User: The target is a GIY-YIG catalytic domain-containing protein from Eubacteriales: MKDKKSKKALRAQYEERTITGGVYVIRNTQSGQILLESTTDLTGSRNRFDFARKTGAGVNLKLQRDWSHLGGDQFEFEVLETLDKSETQTGEAFAEDLEVLEEFWQEKLKDAYFY

The starting design is a 66-residue minibinder: RRRRREEAEEMIRLLEKAMERSGNKEWLRRLARRLIEFLREFAGGEDDEEVEEMIEEVERLIRRIQ

Backbone model:
């Protein structure tokens, strides 16, 4: 019993220590238009999107016009790929890897309708 | 078809750029494997000499990731 609680607590602590970035899109489901971005903090970016959906506050500048017209419920957040930061990697090197990953996805999706 | 070929060539250049800048070998191998998967899907299982050359180039790059 104590081992179960200890294992769950350790697993949660480990997961919180892992820095996960990634590449995601925010999709306007009415138009099919997408905003493609990378982030060093994927949880933070998703939380910001969720907050904007619920409240209308903090909407990305590129999306604001359509957001005010359509409402946040017409937008979706989709993670394309994640990347965990290595413990031996600097934050700057991590950001550079995400820049390359974003460029890769930009090329893969170059036929998409972008904001 | 030409557009997809150009996409693949640019993705190979991006892999080379990543190899010059990143020390994260696991991530580089993942990126390279995705590129090979894309190339095989692009060929659709057919024998395409240009696609095979691109796959060989990616495989040479993977050996350098060591």

Where do they meet?

Advisor: Two binder helices and their connecting loop lie against a target helix carrying Asp97, Val100, Leu101, Glu103, Phe104 and Glu107, and a nearby strand carrying Glu81, Thr82 and Leu83. The site mixes hydrophobic and acidic side chains. All structures and effects on binding here are computed by a model, not measured.

User: What does the candidate E7D+R30E do?

Advisor: Binder Glu7, in the first helix, rests against target Glu107 and Lys110, near Asp111. Binder Arg30, in the second, forms a salt bridge with target Glu81 and a hydrogen bond to the Thr82 backbone. The pair is predicted to impair binding, and no reliable pose emerges. Charge reversal beside Glu81 is a plausible cause, though this candidate cannot separate the substitutions.

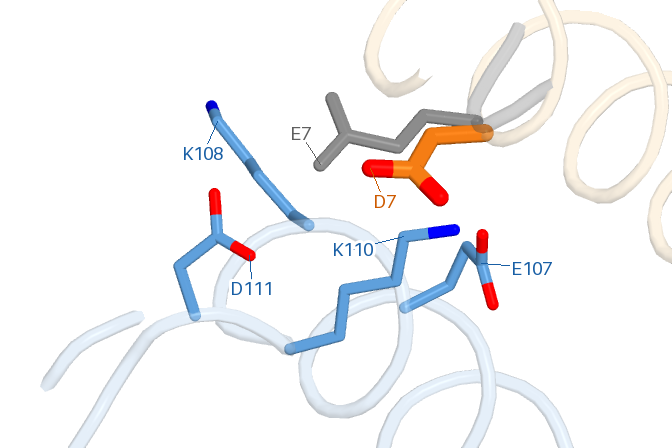
E7D laid onto the earlier pose, with the old side chain gray, the new one orange, and target Glu107, Lys108, Lys110 and Asp111 blue. These views use one predicted model apiece and draw its polar contacts as dashes; the description keeps to bonds found in a majority of the models.

User: What about N24Y?

Advisor: Asn24, in the binder's loop, only grazes target Leu83, Asp84, Gln89 and Asp97. Predicted affinity decreases with tyrosine, and the binder's placement becomes uncertain. The loop may need a small polar residue here.

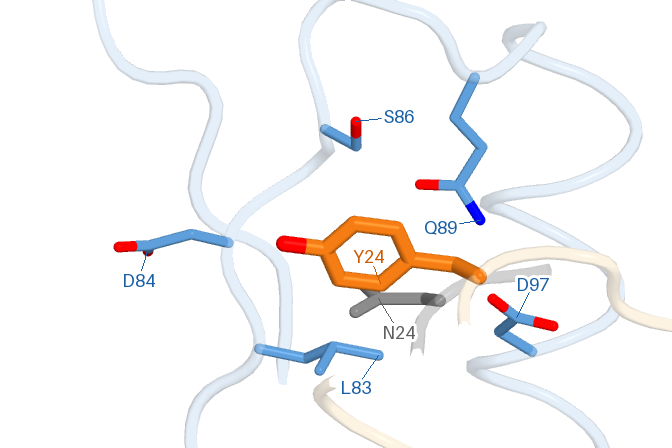
N24Y near target Leu83, Asp84, Gln89 and Asp97.

User: And L14F?

Advisor: Binder Leu14, in the first helix, packs against target Glu103 and Phe104. Phenylalanine is predicted to destabilize the complex, leaving no dependable pose. A rigid ring probably fits poorly in the space leucine fills.

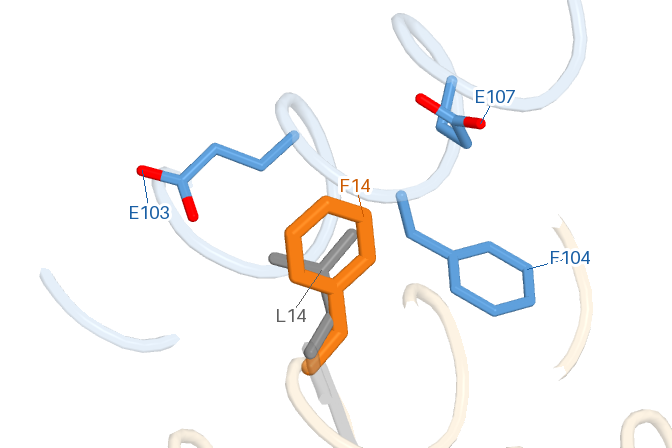
L14F beside target Glu103, Phe104 and Glu107.

User: How does L14F+R34I fare?

Advisor: Alongside the Leu14 change, this replaces binder Arg34, which pairs with target Glu81 from the second helix and lies near the like-charged Lys108. It is predicted to diminish binding, again without a settled pose. Isoleucine cannot form a salt bridge, but L14F is already unfavorable alone, so the effect of R34I is unclear.

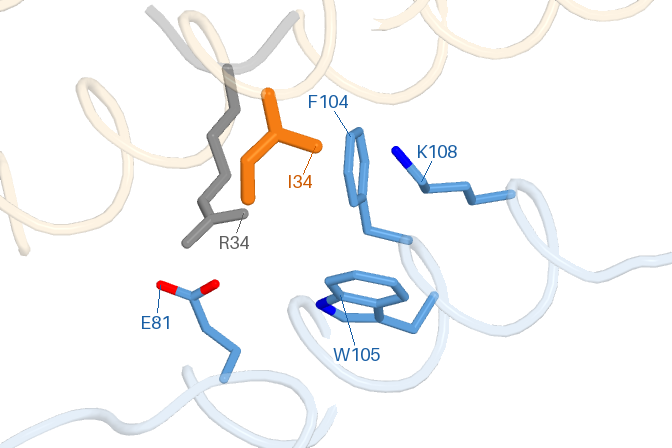
R34I with target Glu81, Phe104, Trp105 and Lys108.

User: What happens with E10Y?

Advisor: Binder Glu10, in the first helix, lies against target Glu107, acid beside acid. Predicted affinity stays about the same. Tyr10 hydrogen-bonds to target Glu103, while binder Lys17 loses its salt bridge to that residue, so gain and loss may cancel.

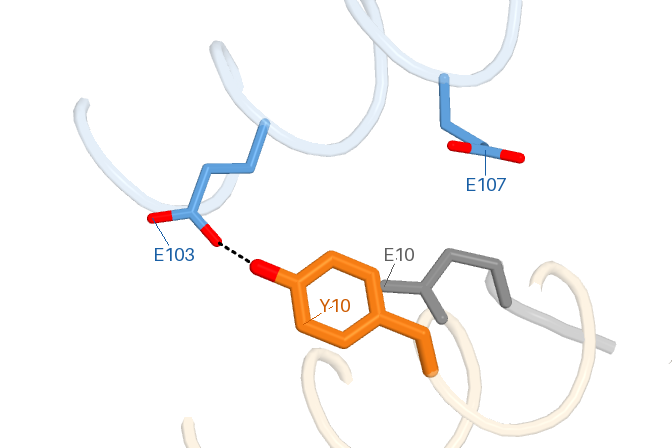
E10Y with target Glu103 and Glu107.

User: And E7D by itself?

Advisor: This shortens the binder acid that touches target Glu107 and Lys110. Predicted binding is essentially unchanged. Asp7 forms a salt bridge with Lys110 but sits close to the negative Glu107, perhaps offsetting the benefit. This points to R30E as the likelier problem in the earlier pair.

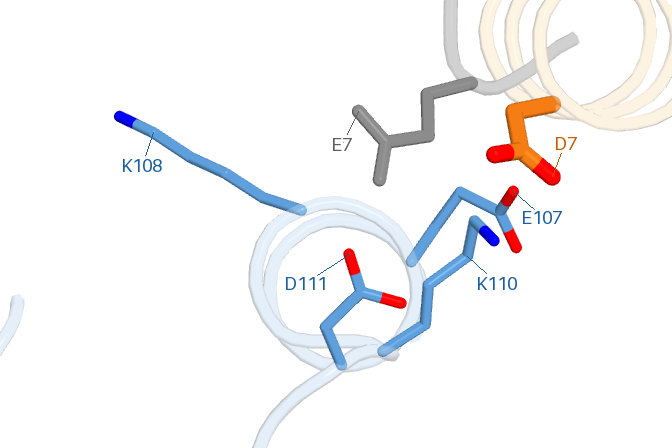
E7D among target Glu107, Lys108, Lys110 and Asp111.

User: What does E10Q do?

Advisor: It swaps the binder acid next to target Glu107 for a neutral amide of similar size. Predicted affinity holds level. Gln10 still packs against Glu107, suggesting that the repulsion there costs little.

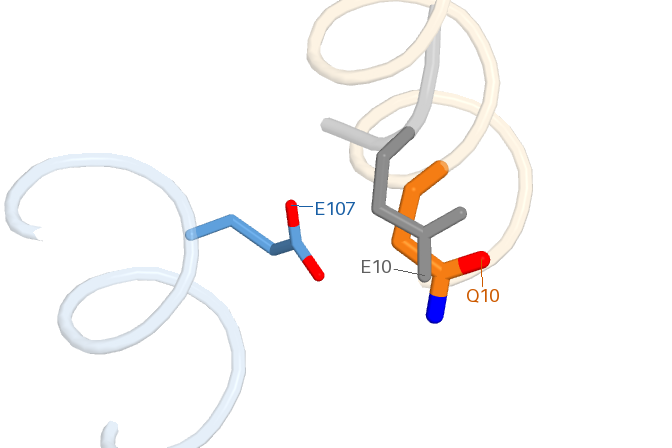
E10Q next to target Glu107.

User: How about S22K+R30K?

Advisor: Ser22, in the binder's loop, hydrogen-bonds to target Asp97, and binder Arg30 holds target Glu81 and the Thr82 backbone. The combination is predicted to impair binding, and the model finds no convincing pose. Lysine may be too long to replace serine, or unable to reproduce arginine's hydrogen bonds. Either or both could matter.

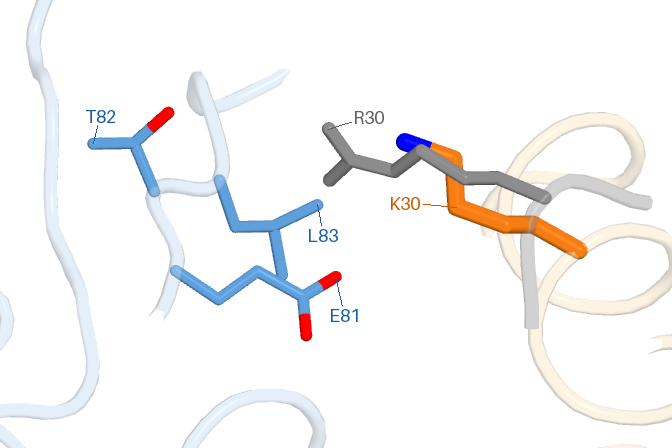
R30K near target Glu81, Thr82 and Leu83.

User: What about M11Q+I36L?

Advisor: Binder Met11, in the first helix, packs against target Phe104, Glu107 and Lys108, while binder Ile36, in the second, makes no lasting target contact. Together the substitutions are predicted to improve binding greatly, and this candidate replaces the start as the best design so far. Gln11 touches only Phe104, and Leu36 stays off the interface, so the contacts do not explain the gain. Glutamine might suit the charged surroundings, or leucine might steady the binder's helix, but neither is tested alone.

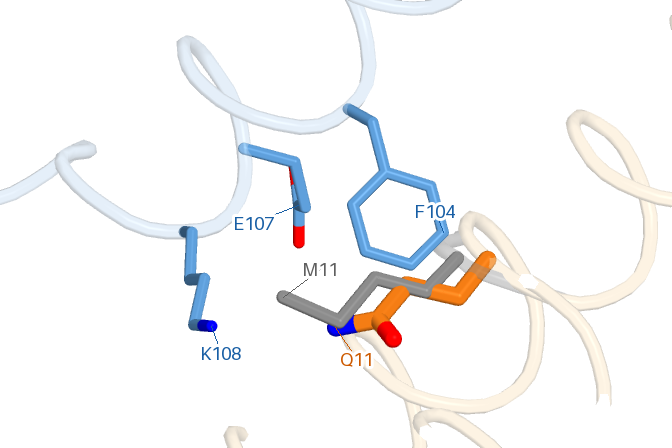
M11Q with target Phe104, Glu107 and Lys108.

User: On that background, what does N24L do?

Advisor: Binder Asn24 still only brushes target Leu83, Asp84, Gln89 and Asp97. Predicted affinity decreases sharply. Leu24 packs against target Leu83, Asp97, Val100 and Leu101, but the binder shifts. Its Arg21 gains a hydrogen bond to the target's Ala93 backbone, while its Ser22 lets go of Asp97 and its Lys17 leaves Val100. As with tyrosine, a larger, less polar side chain seems to disturb how the loop sits.

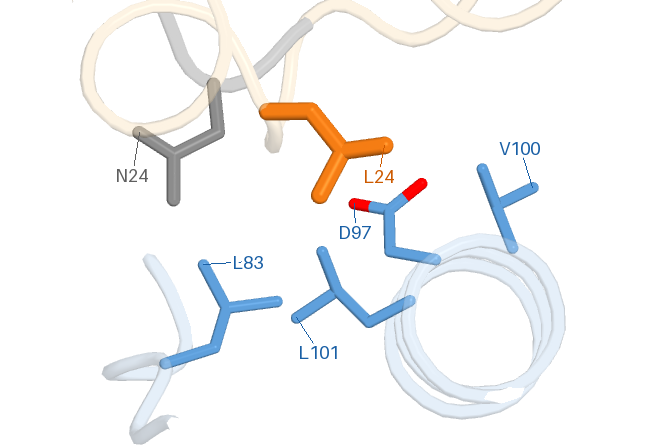
N24L with target Leu83, Asp97, Val100 and Leu101, the old binder laid onto the new pose.

User: And A18K?

Advisor: Ala18, late in the binder's first helix, makes only slight contact with target Val100. Lysine is predicted to destabilize the complex. It forms salt bridges with target Glu96 and Asp97, yet the pose moves. Despite other new contacts, binder Arg3 loses its salt bridge to target Asp111, and binder Glu10 and Leu14 come away from target Glu107 and Glu103, respectively. Making room for lysine apparently unseats the helix.

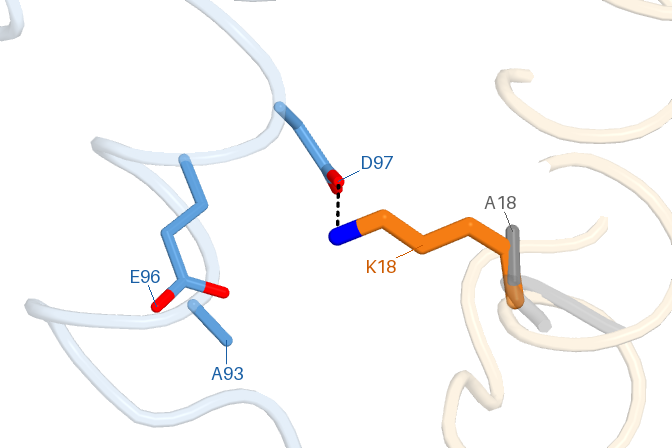
A18K with target Ala93, Glu96 and Asp97, the old binder laid onto the new pose.

User: What comes of E10D?

Advisor: Binder Glu10 leans on target Glu107 in the best design so far. Aspartate is predicted to diminish binding. It keeps that contact but brings its charge close to Glu107. Since removing the charge earlier made little difference, the shorter reach or aspartate's weaker helix preference may be more to blame.

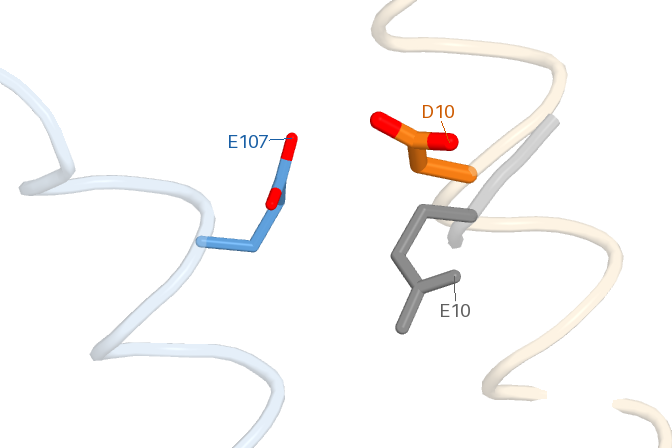
E10D beside target Glu107.

User: How does L14Y fare?

Advisor: It replaces the binder leucine packed against target Glu103 and Phe104. Predicted affinity decreases steeply, and no trustworthy pose remains. Together with L14F, this suggests that aromatic rings do not fit here.

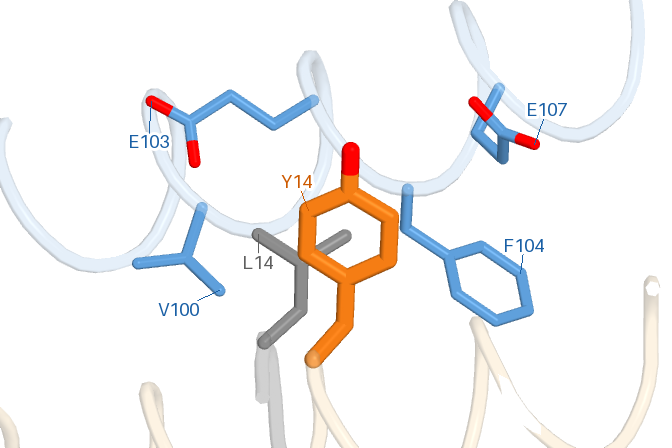
L14Y among target Val100, Glu103, Phe104 and Glu107.

User: What about E7S?

Advisor: Binder Glu7 now presses against the like-charged target Glu107. Serine is predicted to stabilize the complex, and E7S joins the best design so far. Ser7 hydrogen-bonds to Glu107. Replacing repulsion with a hydrogen bond is the likely benefit, one that aspartate, still negative, could not offer.

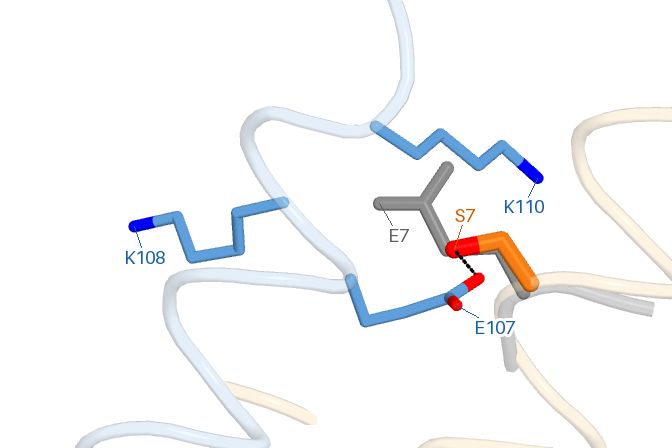
E7S with target Glu107, Lys108 and Lys110.

User: And L14I+R34K?

Advisor: Binder Leu14 sits on target Glu103 and Phe104, and binder Arg34 pairs with target Glu81. These conservative swaps are predicted to impair binding severely. Ile14 keeps the same partners, but Lys34 loses the salt bridge while remaining near target Lys108, and binder Lys17 comes off target Val100. The missing bridge is a reasonable suspect, although isoleucine's different branching could also contribute.

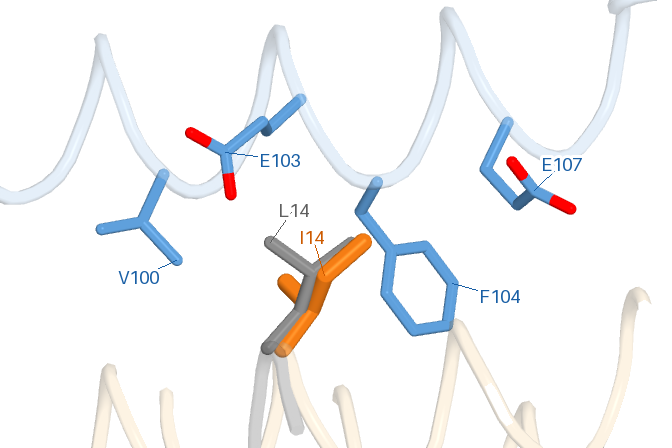
L14I with target Val100, Glu103, Phe104 and Glu107.

User: What does W27M do?

Advisor: Trp27, early in the binder's second helix, covers target Leu83, Asp97, Val100 and Leu101. Methionine is predicted to boost binding substantially, so W27M is carried forward. Met27 touches the same residues, while binder Leu14 gains contact with target Glu107, binder Ala18 packs against Val100, and binder Arg21 pairs with Glu96. Binder Lys17 gives up Val100 and Glu103. A slimmer, flexible side chain probably fills the patch while letting the first helix settle better.

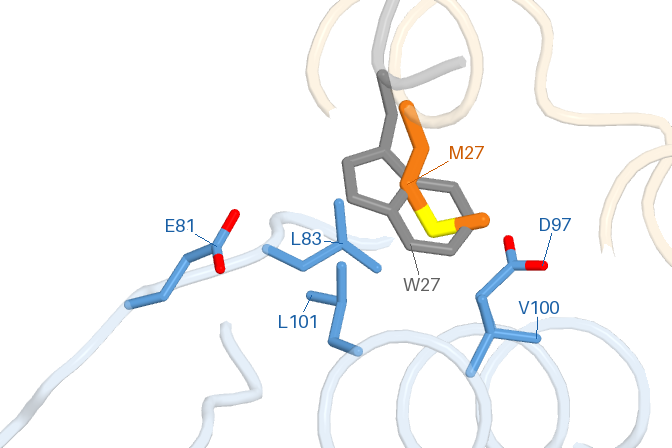
W27M with target Glu81, Leu83, Asp97, Val100 and Leu101.

User: With Met27 in place, what does N24L do?

Advisor: Binder Asn24 now hydrogen-bonds to target Asp97. Leucine is predicted to destabilize the complex greatly, and no clear pose is found. It cannot make that bond, and the earlier results suggest that this position also disfavors bulkier, hydrophobic residues.

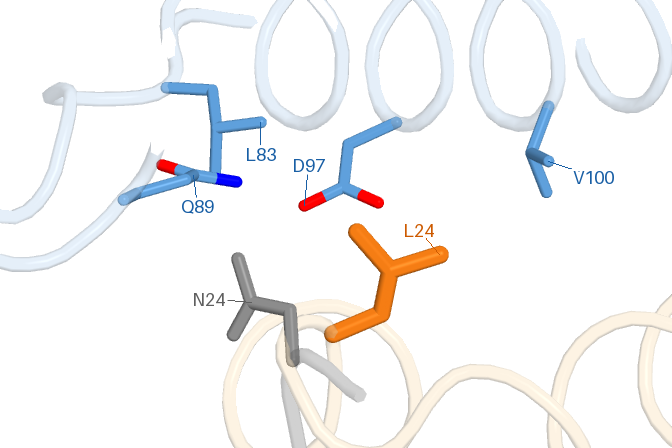
N24L near target Leu83, Gln89, Asp97 and Val100.

User: Which design is best overall?

Advisor: The one carrying E7S+M11Q+W27M+I36L, with a confidently modelled interface and predicted binding far better than at the start: RRRRRESAEEQIRLLEKAMERSGNKEMLRRLARRLLEFLREFAGGEDDEEVEEMIEEVERLIRRIQ

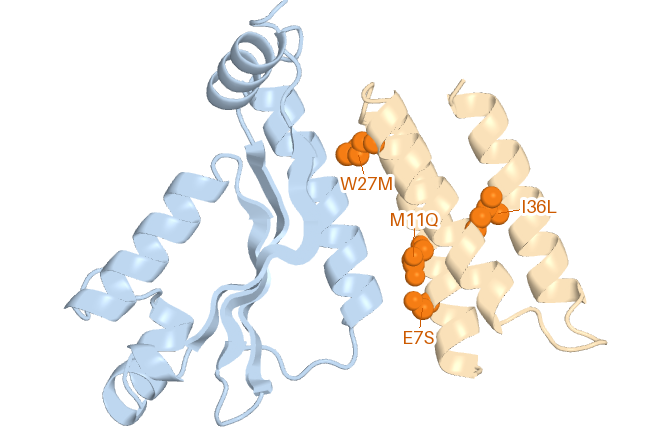
The final complex, with the target pale blue, the binder pale orange and the side chains that differ from the start as orange spheres.

User: What does this target want from a binder?

Advisor: The predictions favor moderately sized side chains on its hydrophobic surface. Binder Met27 covers target Leu83, Val100 and Leu101, with binder Ala18 on Val100 and binder Leu14 and Leu31 on Phe104. Binder Gln11 also touches Phe104, though its benefit is seen only together with Leu36.

Around that core, they favor hydrogen-bond donors facing the target's acids: binder Ser7 at Glu107, and binder Ser22 and Asn24 at Asp97. Binder arginines supply the salt bridges, Arg3 to Asp111, Arg21 to Glu96, and Arg30 and Arg34 to Glu81. Those last two look worth keeping, although they are only changed in combination with other residues.

On the binder, the predictions argue against aromatic rings at 14, tryptophan at 27, leucine or tyrosine at 24, lysine at 18, an acid at 7 and aspartate at 10, a position that otherwise tolerates glutamine or tyrosine. Added contacts that come with a displaced binder are not favored either.